# Mutating a minibinder against YceD

The target was the large ribosomal RNA subunit accumulation protein YceD from Gammaproteobacteria.

Target sequence: MKLSDSISIKPSLNDNQRIKGEYKIDNFEKIVRLIQKDHLNARDFKDSRDWLKEKVRIDLKQEIADLNSDEKKISGSVKIKLYLTCQNCLCIVESNLKIPVSIILCKKSKKVIKGYEIWEIYEEKIKLNDLIEELIIISLPLYFKHERSEDCIVYDYEPESDRTKTLPFANLKNQLNNDE

Starting binder sequence: GLEELLREVRDAYKEFKRLKKEAKEEIEKKGLKSYQDRLEIQLYALDYRFDLQKRQKEVMEEIEKQQ

The predicted pose of the binder on its target:
Amino acid sequence: MKLSDSISIKPSLNDNQRIKGEYKIDNFEKIVRLIQKDHLNARDFKDSRDWLKEKVRIDLKQEIADLNSDEKKISGSVKIKLYLTCQNCLCIVESNLKIPVSIILCKKSKKVIKGYEIWEIYEEKIKLNDLIEELIIISLPLYFKHERSEDCIVYDYEPESDRTKTLPFANLKNQLNNDE
Amino acid sequence: GLEELLREVRDAYKEFKRLKKEAKEEIEKKGLKSYQDRLEIQLYALDYRFDLQKRQKEVMEEIEKQQ
């Protein structure tokens, strides 16, 4: 399926179709702008464009939610490799996101259906490009840091300090990491 | 001074944690009435996160100059 193709909420002969594909990140203009904003304030920022070649991988299934209504269930996953700024040390770090997808596309809001998020669309279709992009945007972390603290630059630059005698900036970062 | 800059870093970290908590609570409060609302909250929160990152970088650079 091409990114310019649309998923319709109207019943069709292809409604149980699986949608699998790999698409370059540079196809998603809003994602690119968000990542560029994230990188602008990184301490190790370099205007590299290598991350634009990374692939968004989707494995989705579309199916009729209700035979008597214009509703489309979409389930599966979106996988993407991103490079995001660690909020402890402000260095860019690789992050692999797996986004579970469980949504119902419809024109008019319905009662909550267990296990699904309702996506109201005012037109009877949504472009695949827009669907994938919005799924990724909703899933971007609001608080992101190195998975392992020893990989963090602040960890590498902790000089002679201990818990009672610290560089104030390093101590503040540690408190934020522990305050989940 | 240096103490003021360090206070600004602490305040920024607190705001980020508060932002994460408030965004989660706002999404839960609205139920799942509209994904457009969820997308709007997320985009607002991401823009705020980017502003915090900018200030964090500025303060870290100033601290390094004074050391």

Every structure and binding effect described here was predicted by computation, not measured.

## The binder's N-terminus and the surface around target Gln87

The first design carried E3R, which seemed inconsequential for predicted binding. Neither glutamate nor arginine at this helix 1 position held a steady contact with the target, which may explain why reversing the charge mattered little. The pose shifted, but the starting sequence remained the working design.

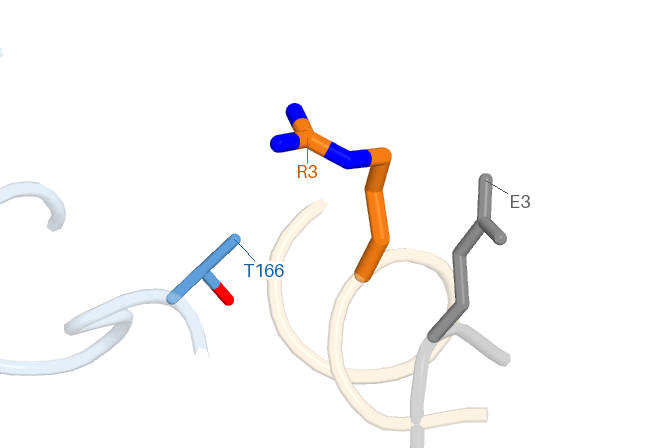
E3R near target Thr166, with the old side chain gray, the new one orange and target residues blue. Each close-up shows one of several predicted models, with close polar atoms joined by dashes; only those that persist from model to model count as bonds in the text.

After R49N, the binder was predicted to bind about as before. Arg49, on helix 2, had formed a salt bridge with target Asp38, rested against Gln87 and Leu142, and hydrogen-bonded to the Pro141 backbone. The shorter asparagine only hydrogen-bonded to Gln87. New contacts in the shifted pose, including a hydrogen bond from binder Gln53 to the Asp38 side chain, may have compensated. Arg49 was retained.

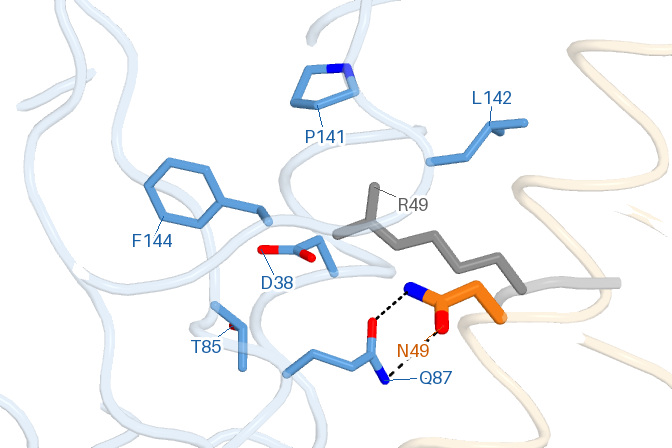
R49N with target Asp38, Thr85, Gln87, Pro141, Leu142 and Phe144.

Q56M made the binder bind better in the model. Gln56, farther along helix 2, had hydrogen-bonded to the backbone of target Gln87 and touched Leu90. Methionine gave up the hydrogen bond but stayed against Leu90, a natural partner for a nonpolar side chain. The pose also shifted, bringing binder Tyr13 against target Asn88 and binder Arg10 against Tyr157, so part of the benefit may have been indirect. This became the working design.

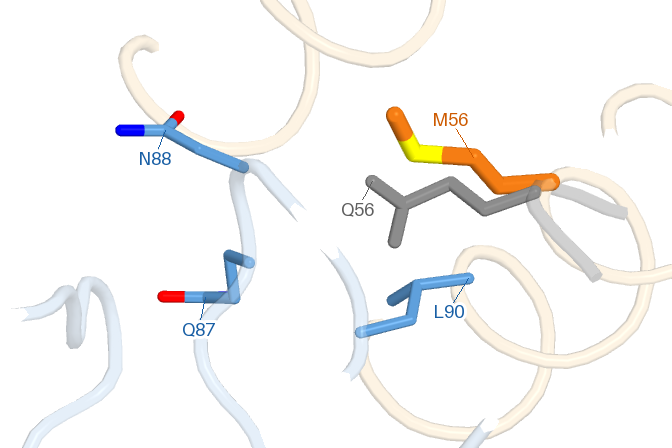
Q56M with target Gln87, Asn88 and Leu90, the old binder superimposed on the new pose.

The F16L variant was expected to bind about as well as the working design. Phe16, on helix 1, lay against target Gln87 and Tyr143, and leucine reached both. A bulky aliphatic side chain could apparently stand in for the ring, but the mutation was not kept.

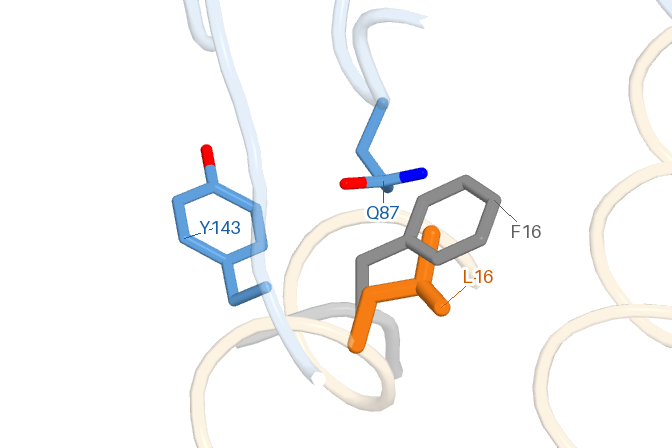
F16L with target Gln87 and Tyr143.

The model suggested that M60L enhanced recognition of the target. Near the end of helix 2, methionine and leucine both nestled against target Arg43, Leu90 and Tyr155, so the contacts did not explain the gain. The less flexible leucine may have paid a smaller price for settling there. The working design now carried Q56M/M60L.

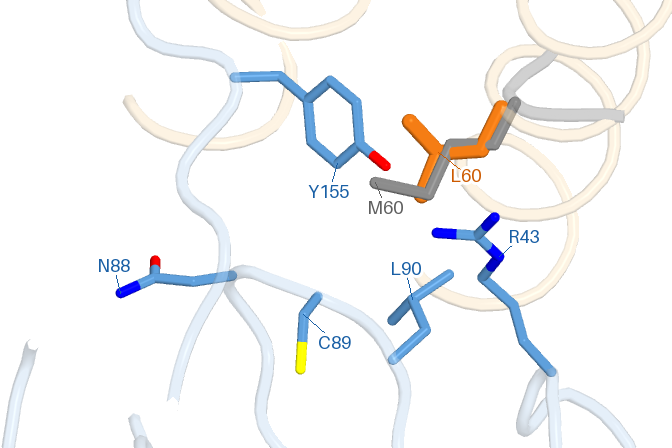
M60L with target Arg43, Asn88, Cys89, Leu90 and Tyr155.

## Positions across both helices

K33A sharply lowered predicted affinity and was discarded. Neither lysine nor alanine at this position, at the end of helix 1, had a steady target contact, leaving no local explanation. The pose shifted, however, and binder Tyr13 lost its hold on target Asn88 and Val154. A residue outside the interface may still influence how the binder sits.

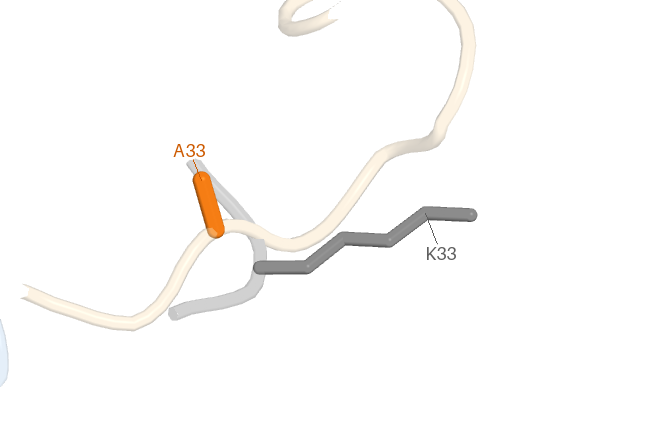
K33A, with no target residue close enough to be drawn.

Q42H seemed unfavorable to modelled binding. Gln42, on helix 2, had hydrogen-bonded to the backbone of target Ile137 and Leu140 while lying against Ile137 and Ile138. Histidine kept those bonds and added another to the Ile138 backbone, but traded packing against Ile137 for Leu142. In the shifted pose, binder Leu46 also left target Leu34. The rigid ring may have fitted less well than the slender amide, and glutamine stayed.

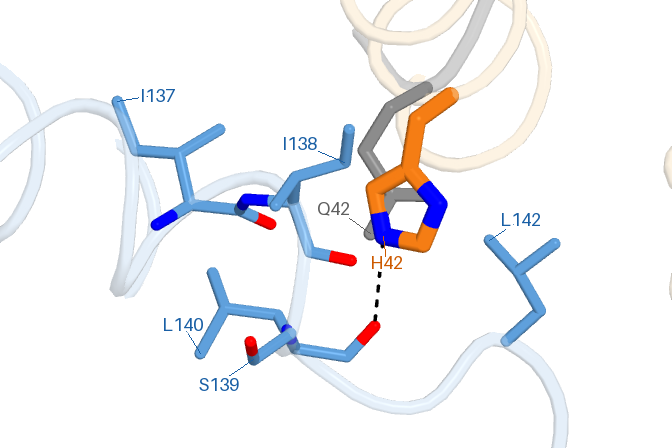
Q42H with target Ile137, Ile138, Ser139, Leu140 and Leu142.

After K17P, the binder was predicted to bind far more loosely. Lys17 had leaned on target Tyr143, which proline only grazed. Proline also lacks the backbone amide hydrogen that a helix needs, so it probably distorted helix 1. Consistent with this, the pose moved and binder Tyr13 again left target Asn88 and Val154. The mutation was rejected.

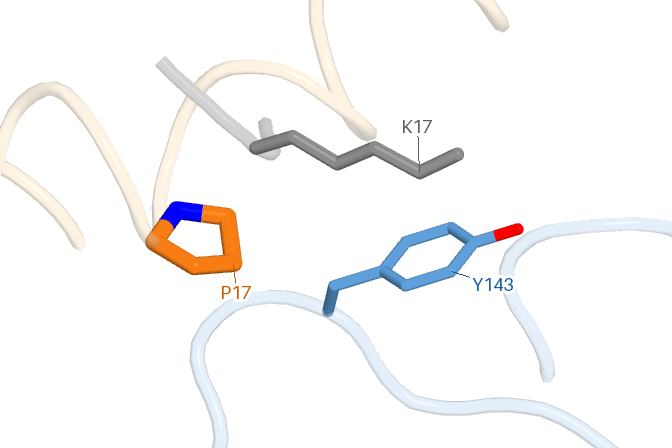
K17P with target Tyr143, the old binder superimposed on the new pose.

Q53E made the binder bind worse in the model and was dropped. Gln53, on helix 2, had hydrogen-bonded to the backbone of target Asp38 and touched Thr85. Glutamate lost both interactions, met Asn41 instead, and placed a negative charge near Asp38. A carboxylate cannot donate a hydrogen bond as an amide can, and repulsion probably added to the cost.

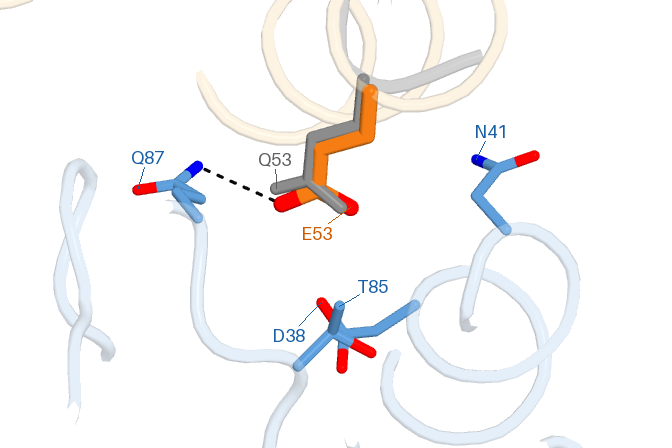
Q53E with target Asp38, Asn41, Thr85 and Gln87, the old binder superimposed on the new pose.

The Y44L variant was expected to bind much less tightly than the working design. Tyr44, on helix 2, had hydrogen-bonded to the backbone of target Pro168 and pressed against Phe169 and Leu172. Leucine, shorter and without a hydroxyl, made no steady target contact. The pose shifted and binder Tyr13 came away from target Asn88 and Val154, suggesting that Tyr44 helped hold the wider arrangement together. It was retained.

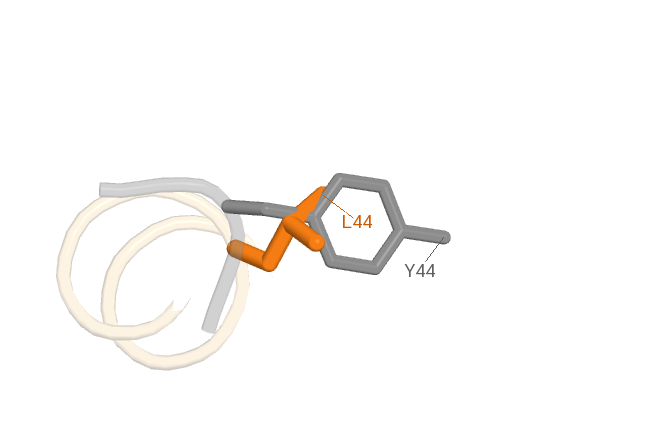
Y44L, with the old binder superimposed on the new pose and no target residue close enough to be drawn.

## Helix 1 and the target's loops

The model suggested that F16A severely hindered recognition of the target. Alanine lost the ring's contacts with target Gln87 and Tyr143 and touched Phe169 in a shifted pose, while binder Tyr13 lost Asn88 and Val154. Since leucine had been tolerated earlier, the likely problem was missing bulk rather than missing aromaticity. Phe16 stayed.

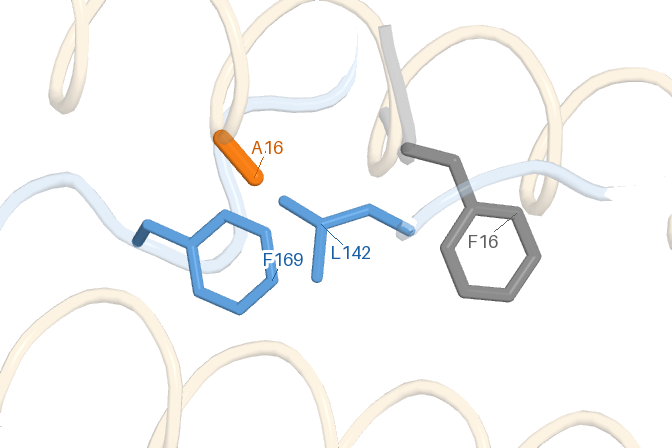
F16A with target Leu142 and Phe169, the old binder superimposed on the new pose.

R18Q left predicted affinity about level and was not adopted. Arg18 had hydrogen-bonded to the backbone of target Thr166, whereas glutamine found no steady partner. That bond evidently contributed little, perhaps because water could readily replace it.

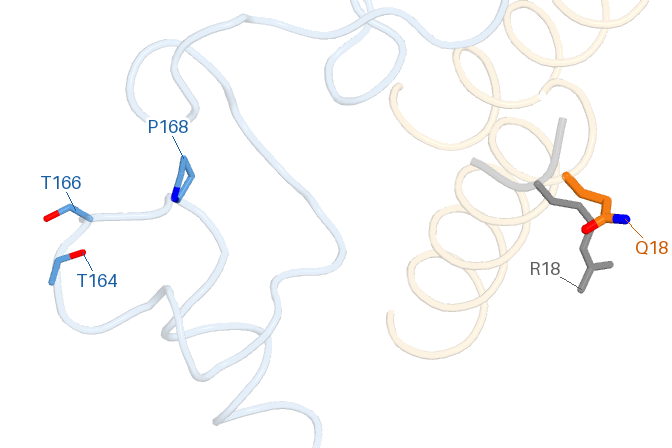
R18Q with target Thr164, Thr166 and Pro168.

D11N seemed to make no real difference to computed binding. Neither the aspartate nor its neutral counterpart engaged the target steadily. Neighboring binder Arg10 gained a hydrogen bond to the backbone of target Tyr157 without evident benefit, and the working design was unchanged.

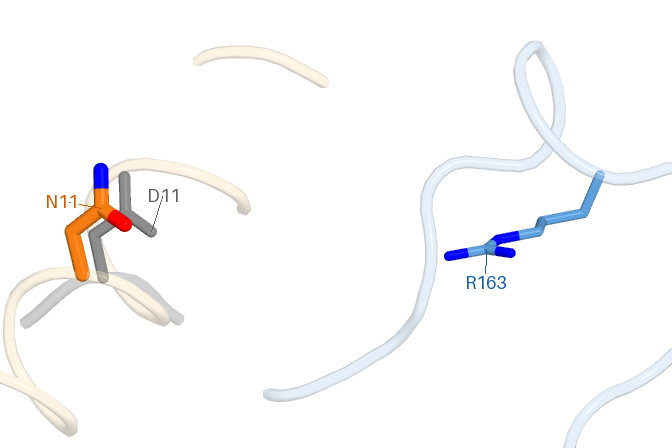
D11N near target Arg163.

After Y13W, the binder was predicted to bind more loosely. Tyr13 had hydrogen-bonded to the backbone of target Asn88 and Tyr155 and lain against Asn88, Val154 and Asp156. Tryptophan still touched Asn88 and Val154 and reached Tyr157, but hydrogen-bonded to the Gln87 backbone instead. Tyrosine's hydroxyl, which can both donate and accept, probably bridged these target loops in a way the larger indole could not. Tyr13 was kept.

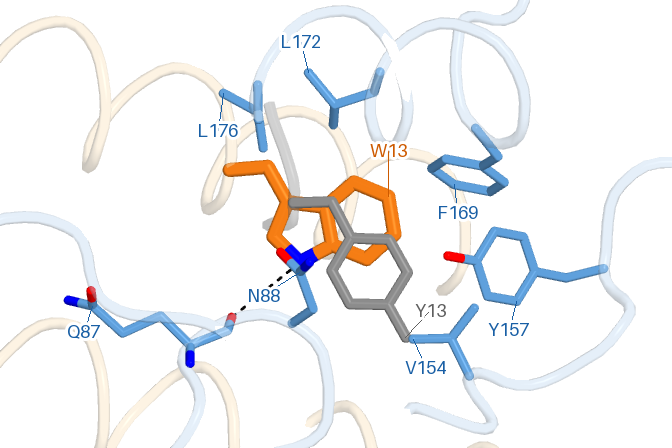
Y13W with target Gln87, Asn88, Val154, Tyr157, Phe169, Leu172 and Leu176.

F16M made the binder bind worse in the model and was set aside. Methionine kept the contact with target Gln87 but lost Tyr143. Binder Tyr13 now hydrogen-bonded to Tyr143, giving up Val154 and its bonds to the Asn88 and Tyr155 backbone. Taken with the leucine and alanine variants, this suggested that position 16 needed a side chain broad enough to meet both Gln87 and Tyr143.

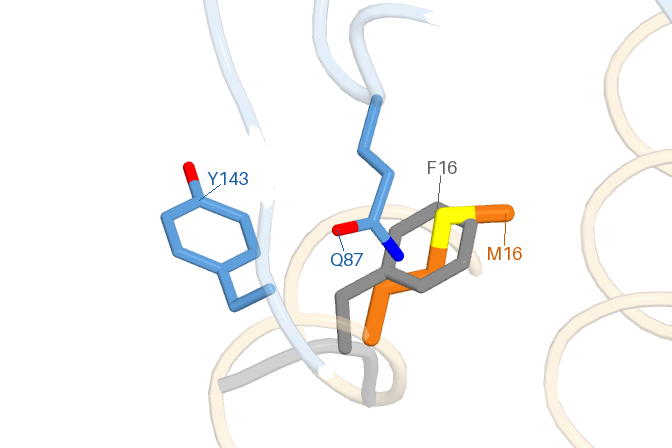
F16M with target Gln87 and Tyr143.

## The C-terminal half of helix 2

The Q53M variant was expected to bind less tightly than the working design and was not kept. Methionine preserved the contact with target Thr85 and added Asn41, but could not hydrogen-bond to the Asp38 backbone. Binder Arg49 also lost its bond to the target Pro141 backbone, and binder Lys54 left Asn41. Since both glutamate and methionine fell short, the common cause was probably the loss of glutamine's hydrogen-bond donor.

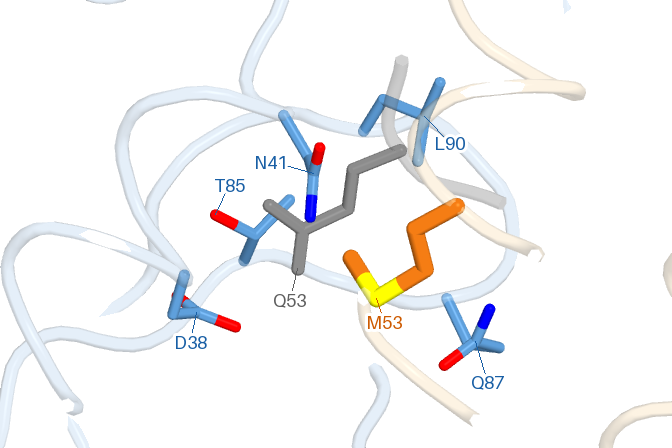
Q53M with target Asp38, Asn41, Thr85, Gln87 and Leu90.

The model suggested that L60K hindered recognition of the target. Lysine hydrogen-bonded to the backbone of target Asn88, but abandoned leucine's packing against Arg43, Leu90 and Tyr155 and brought a positive charge close to Arg43. Binder Met56 also lost contact with Asn88, and binder Tyr13 lost its bond to the Tyr155 backbone. The new hydrogen bond apparently could not repay the lost packing and the repulsion, so Leu60 stayed.

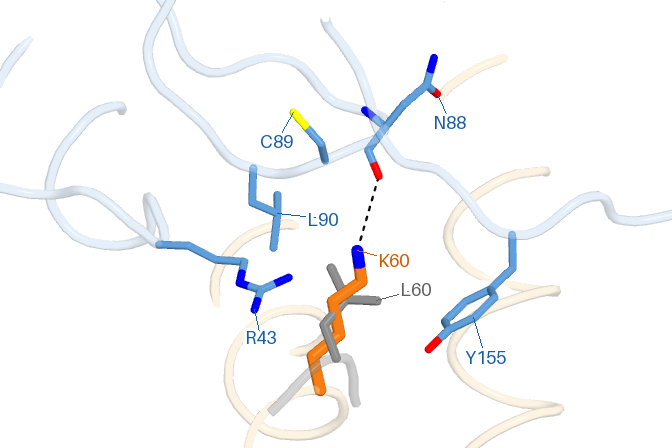
L60K with target Arg43, Asn88, Cys89, Leu90 and Tyr155.

## The interface as a whole

The best design was Q56M/M60L, predicted to bind far better than the starting binder, with a confidently modelled interface.

Final binder sequence: GLEELLREVRDAYKEFKRLKKEAKEEIEKKGLKSYQDRLEIQLYALDYRFDLQKRMKEVLEEIEKQQ

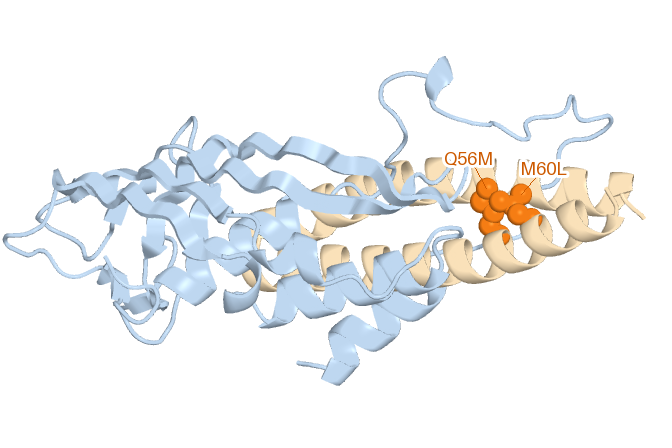
The final complex, with the target pale blue, the binder pale orange and the side chains that differ from the start shown as orange spheres.

The predictions favored nonpolar side chains facing target Leu90: methionine at binder position 56 and leucine at 60. They also favored tyrosine at 13, bridging target Asn88 and Tyr155, and at 44, against Pro168, Phe169 and Leu172. Every large predicted loss came with Tyr13 leaving Asn88 and Val154, even when the mutation lay elsewhere. Position 16 suited phenylalanine or leucine, and positions 42 and 53 suited glutamines that hydrogen-bonded to the target backbone.

Binder Leu39, Leu43, Leu46 and Phe50 covered the hydrophobic surface around target Leu34, Ile137 and Leu142, although their importance was not tested. Positions 3, 11, 18 and 49 each tolerated the polar substitution tried.

The predictions argued against negative charge near target Asp38, positive charge near target Arg43, and proline within binder helix 1. They also disfavored alanine or methionine at binder position 16, a shorter nonpolar side chain at 44, and alanine in place of Lys33, even though that lysine made no steady contact with the target.